The target is a DUF302 domain-containing protein from the PVC group.

Target sequence: MPTQLTAEDARQSLNAHVAAKGAEVFDKYGPHIGWKELQQILKDDDCVRYPCEIVFDSTRLQPGELANPVPKGAQPGDGFTMFVHPLFMTQLAQVPAVVLYQLVLVNYGVFASADDAETYGAAALGLSKDEYYARLCSLADELASCGCA

Starting minibinder sequence: SKLFDEIKKFLERKFAEMPNLEPMKIMEKETFEALDKAKSGKEFKKSALKVAEKTLERIENSGLSQDTKIALRIKTEIFHDELKKFVSEEIAKQ

All structures and outcomes described here are computed predictions, and none has been measured in the laboratory.

The first candidate, E77R with S88E, is strongly disfavored by the calculation relative to the starting design. Both swaps lie in binder helix 4. Glu77 forms a salt bridge with target Arg49, whereas Arg77 sets a positive charge beside it. Ser88 hydrogen-bonds to target Asp46, whereas Glu88 brings a negative charge near target Asp45. Repulsion at either site could explain the result, and the starting design remains the current lead.

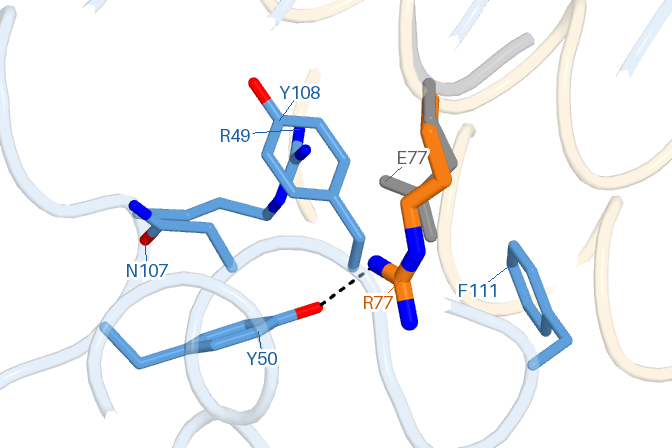
E77R is shown with target Arg49 and Tyr108, with the old side chain gray, the new one orange and target residues blue. Each close-up shows one of several predicted models, with close polar atoms joined by dashes; the discussion ignores those that don't recur across predictions.

Pairing P19M with S88H is also heavily disfavored. Pro19, in a binder loop, rests against target Leu5, while methionine only grazes target Gln4 and Leu5. Binder His88 still meets target Asp46 but lacks the hydrogen bond made by serine. Either loss may contribute.

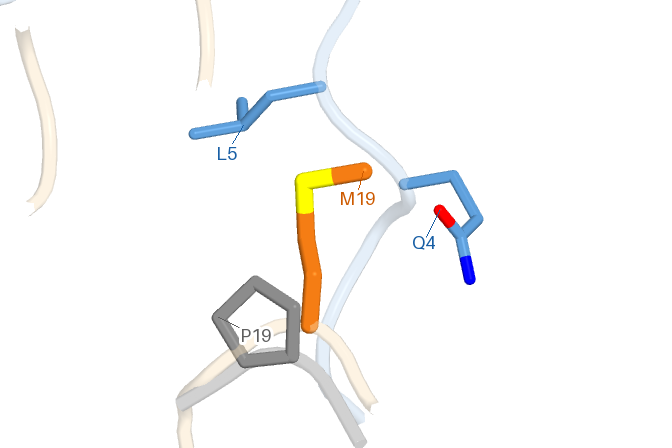
P19M is shown beside target Gln4 and Leu5.

The calculation strongly disfavors K45I with I74D. In the current lead, Lys45 of helix 3 pairs with target Asp45, and Ile74 of helix 4 nestles against target Ala10, Arg11 and Leu14. The candidate cannot be placed reliably on the target, so its contacts are unknown. Removing a salt bridge and putting a carboxylate into a largely nonpolar site are both plausible costs.

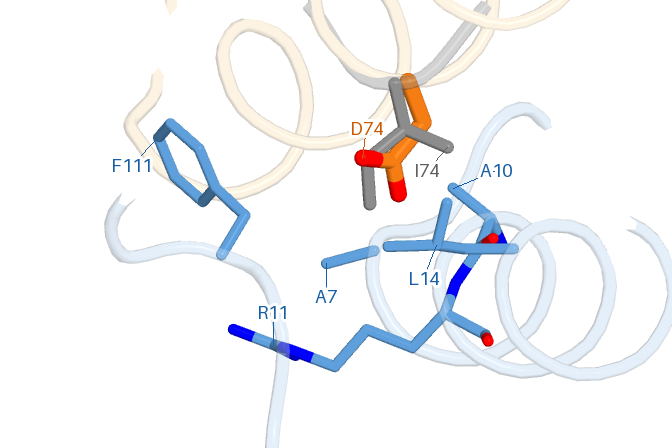
I74D is laid onto the earlier design's pose, near target Ala10, Arg11 and Leu14.

A candidate carrying L49F and I70K is disfavored by a wide margin. In binder helix 3, Leu49 contacts target Arg49, while Phe49 lies against target Tyr50 instead. In helix 4, Ile70 touches target Ala7, Arg11 and Phe111; lysine loses Ala7 and brings a like charge close to Arg11, which is probably unfavorable. Binder Ile74 also loses contact with that arginine, and the salt bridge from binder Glu77 to target Arg49 disappears.

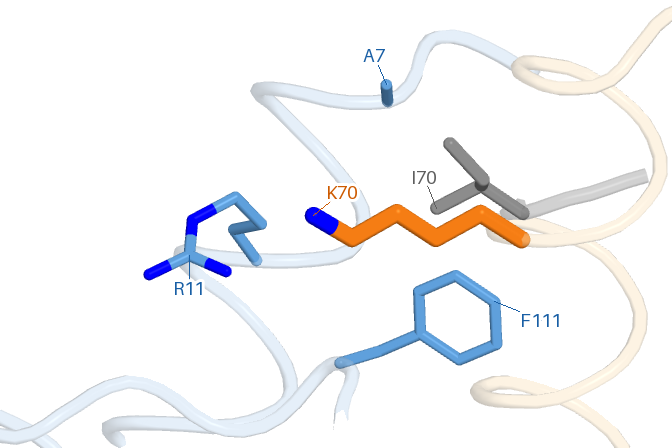
I70K is shown with target Ala7, Arg11 and Phe111.

The adjacent swaps I70P and A71V are disfavored. Binder Val71 keeps alanine's contact with target Leu5 and also reaches target Thr6 and Ala10. Binder Pro70, however, only brushes target Arg11, and binder Asp67 no longer meets target Ala7. The lost packing, perhaps with proline's tendency to distort a helix, seems to outweigh anything valine adds.

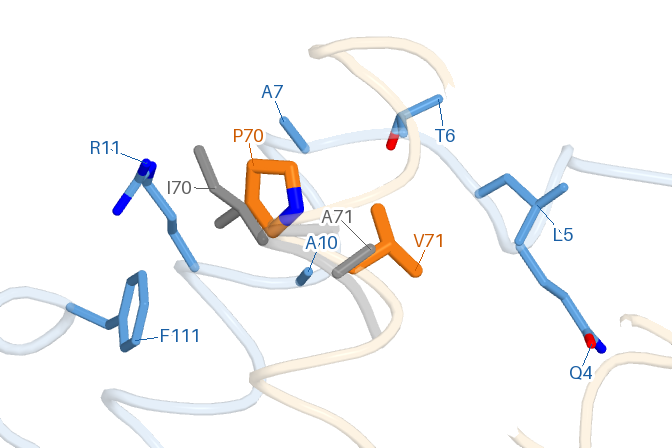
A71V and I70P are shown near target Leu5, Thr6, Ala10 and Arg11.

Combining D67V with A71L gives a strongly disfavored candidate. In the current lead, Asp67 and Ala71 of helix 4 lie against target Ala7 and Leu5, respectively. No dependable arrangement emerges after the swaps. Leucine may be too bulky for the space alanine occupies, but there are no new contacts with which to check this.

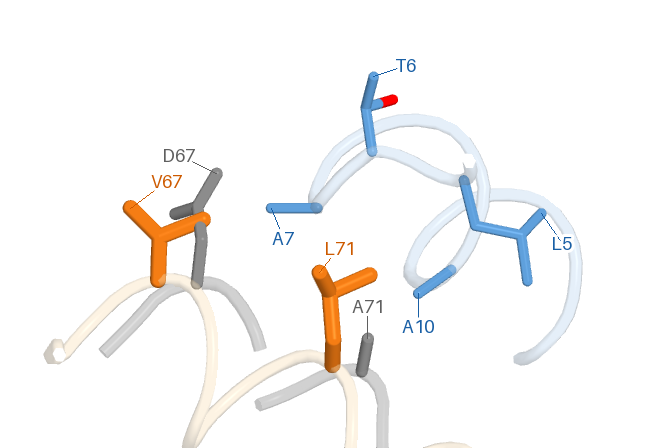
A71L and D67V are shown with target Leu5 and Ala7.

With D81I and K85E, the design is again sharply disfavored. Binder Asp81, in helix 4, hydrogen-bonds to target His17 and Tyr108 and forms a salt bridge with target Arg49, while binder Lys85 pairs with target Glu24. The new complex is too uncertain to read. Isoleucine cannot supply those polar bonds, however, and glutamate would be expected to repel Glu24.

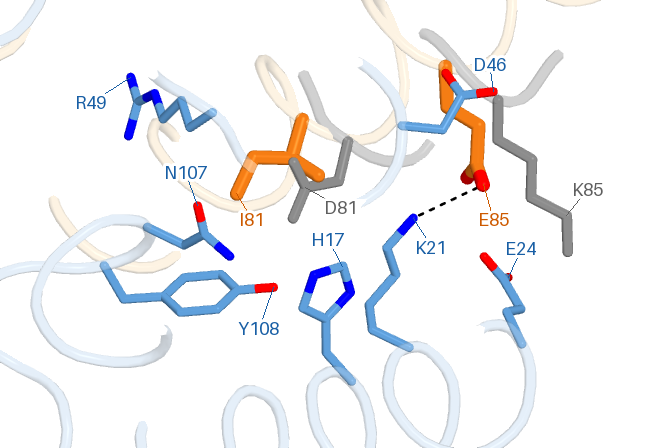
D81I and K85E are shown with target His17, Glu24, Arg49 and Tyr108.

The calculation heavily disfavors L72F with I74K and finds no trustworthy placement for the binder. Its Leu72 originally touches target Leu5, and its Ile74 sits by target Ala10, Arg11 and Leu14. Taken with I74D, this suggests that position 74 tolerates neither charge, although neither swap is tested alone.

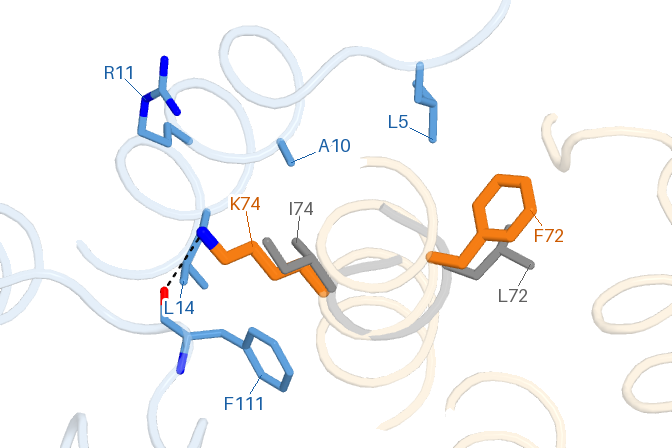
I74K and L72F are shown near target Leu5, Ala10, Arg11 and Leu14.

P19S together with D81E is strongly disfavored. Binder Ser19 hardly reaches target Leu5. Binder Glu81 retains the salt bridge to target Arg49 and adds another to target Lys21, but it now touches target His17 and Tyr108 without hydrogen-bonding to them. Aspartate's shorter reach may therefore matter as well as its charge, though the loop swap could also be responsible.

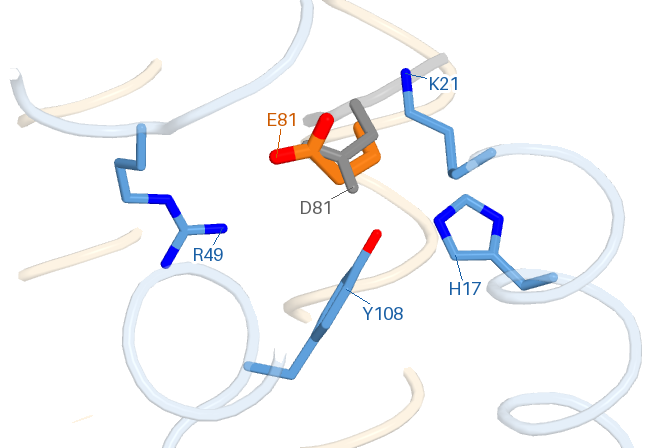
D81E is shown among target His17, Lys21, Arg49 and Tyr108.

E53D together with D67E is favored by the calculation. In binder helix 3, Glu53 only skims target Tyr50 and Gly77, whereas the shorter Asp53 lies against Tyr50 and hydrogen-bonds to it. Binder Glu67 preserves the contact with target Ala7, and binder Lys45 gains a salt bridge to target Asp46. The tyrosine contact is a plausible source of the gain, but the swaps cannot be separated. Both are carried forward in the current lead.

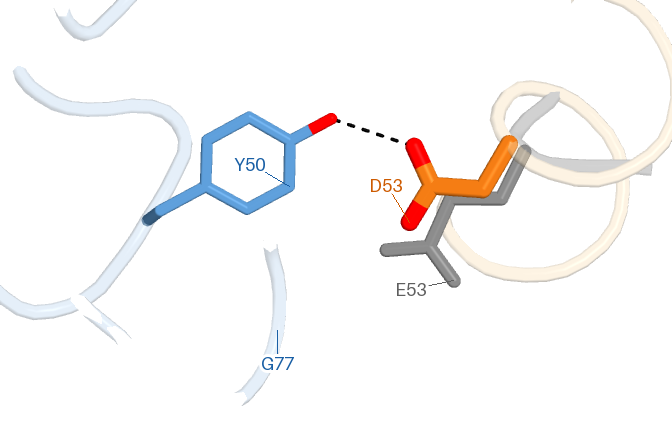
E53D is shown beside target Tyr50 and Gly77.

Against this updated lead, P19A with R73L is disfavored. Binder Leu73, in helix 4, contacts target Phe111 just as arginine does. Binder Ala19 keeps little of proline's contact with target Leu5, and binder Asp53 loses its packing against target Tyr50. These losses may account for the decline.

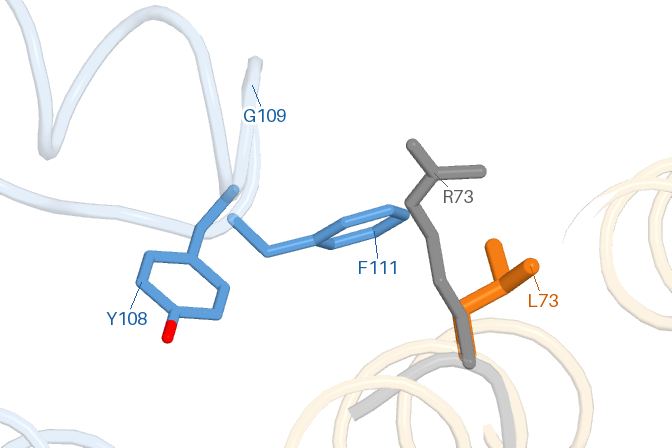
R73L is shown with target Tyr108, Gly109 and Phe111.

When P19A is paired with I70K, the candidate is strongly disfavored. Binder Ala19 makes no persistent contact with the target. Binder Lys70 keeps target Ala7 but loses target Phe111, and its charge again sits near target Arg11. That proximity occurs in both lysine candidates, which supports repulsion as an explanation without proving it.

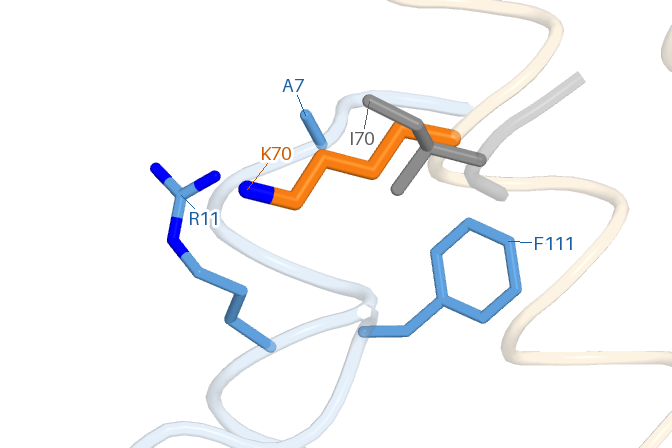
I70K is shown near target Ala7, Arg11 and Phe111.

The swaps E67K and I78Y are disfavored by a large margin. In the current lead, Glu67 touches target Ala7, and Ile78 of helix 4 fits against target Ser13 and His17. The candidate's position on the target is unresolved. Crowding by tyrosine or the charge reversal could be the cause, but the contacts cannot settle this.

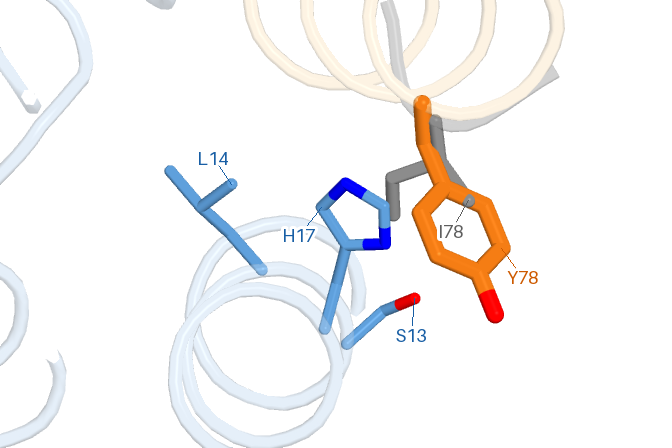
I78Y is shown with target Ser13, Leu14 and His17.

The calculation favors K84N with V87I, and both helix 4 swaps join the current lead. Binder Asn84 keeps lysine's hydrogen bond to the backbone of target Asp45 and adds one to target Asp46. Neither valine nor isoleucine at binder position 87 engages the target consistently. Elsewhere, binder Lys45 gains packing against Asp45 but loses its salt bridge to Asp46, and binder His80 loses its hydrogen bond to target Arg49. These mixed changes do not clearly explain the gain.

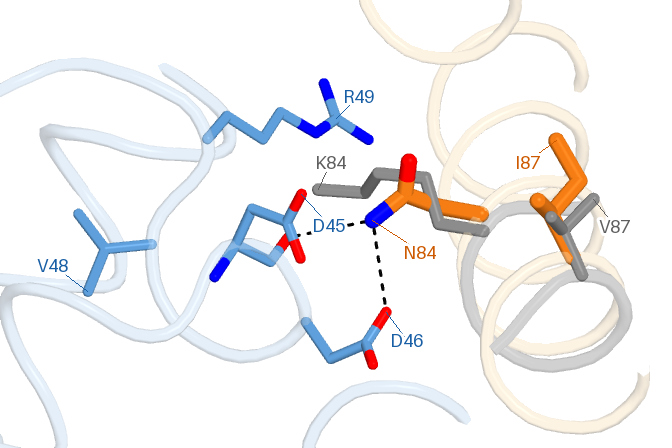
K84N and V87I are shown near target Asp45, Asp46 and Arg49.

A candidate with E57K and E77L is favored over the current lead, and both swaps are kept. In binder helix 3, Glu57 has no stable target partner, whereas Lys57 hydrogen-bonds to target Gln75. Binder Leu77 gives up the salt bridge to target Arg49 but retains the backbone hydrogen bond, and its packing extends from target Tyr108 to Arg49 and Phe111. Binder His80 regains its hydrogen bond to Arg49, while binder Ile74 loses contact with target Leu14. Leucine may suit these aromatic neighbors, though the gain could equally come from Lys57.

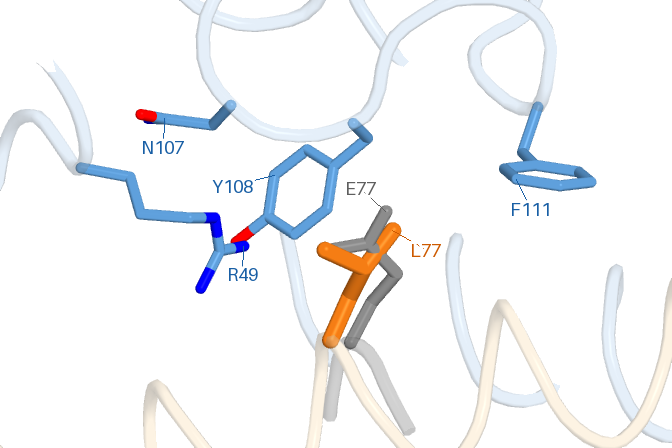
E77L is shown with target Arg49, Tyr108 and Phe111.

This last candidate is the best overall and is strongly favored by the calculation over the starting design. It carries E53D, E57K, D67E, E77L, K84N and V87I, and its interface is predicted with confidence.

Final sequence: SKLFDEIKKFLERKFAEMPNLEPMKIMEKETFEALDKAKSGKEFKKSALKVADKTLKRIENSGLSQETKIALRIKTLIFHDELNKFISEEIAKQ

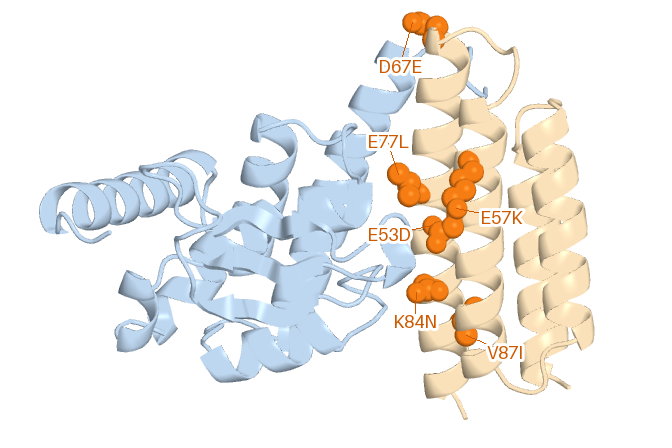
The final complex is shown with the target pale blue, the binder pale orange and side chains that differ from the start as orange spheres.

The predictions favor a binder whose helix 4 presents a nonpolar stretch followed by a polar one, although paired swaps leave each position's preference an inference. In the nonpolar stretch, binder Ile70, Ile74 and Ile78 cover the target helix from Ala7 to His17, along with target Phe111. Binder Leu77 lies against target Arg49, Tyr108 and Phe111, and an acid is not required there. Binder Pro19, a small Ala71 and Leu72 gather around target Leu5.

In the polar stretch, the predictions favor aspartate at binder position 81, linking target His17, Tyr108 and Arg49, and lysine at 85, opposite target Glu24. Neutral hydrogen-bonding side chains, binder Asn84 and Ser88, suit target Asp45 and Asp46. Helix 3 widens the interface, with binder Lys45, Asp53 and Lys57 meeting target Asp45, Tyr50 and Gln75, respectively.

The disfavored candidates suggest avoiding positive charge beside target Arg11 or Arg49, negative charge beside target Glu24 or Asp45, and either charge at binder position 74. On the binder, they also argue against proline at 70, bulkier side chains at 71 or 78, and replacing Pro19 or Asp81, even when the latter keeps its charge.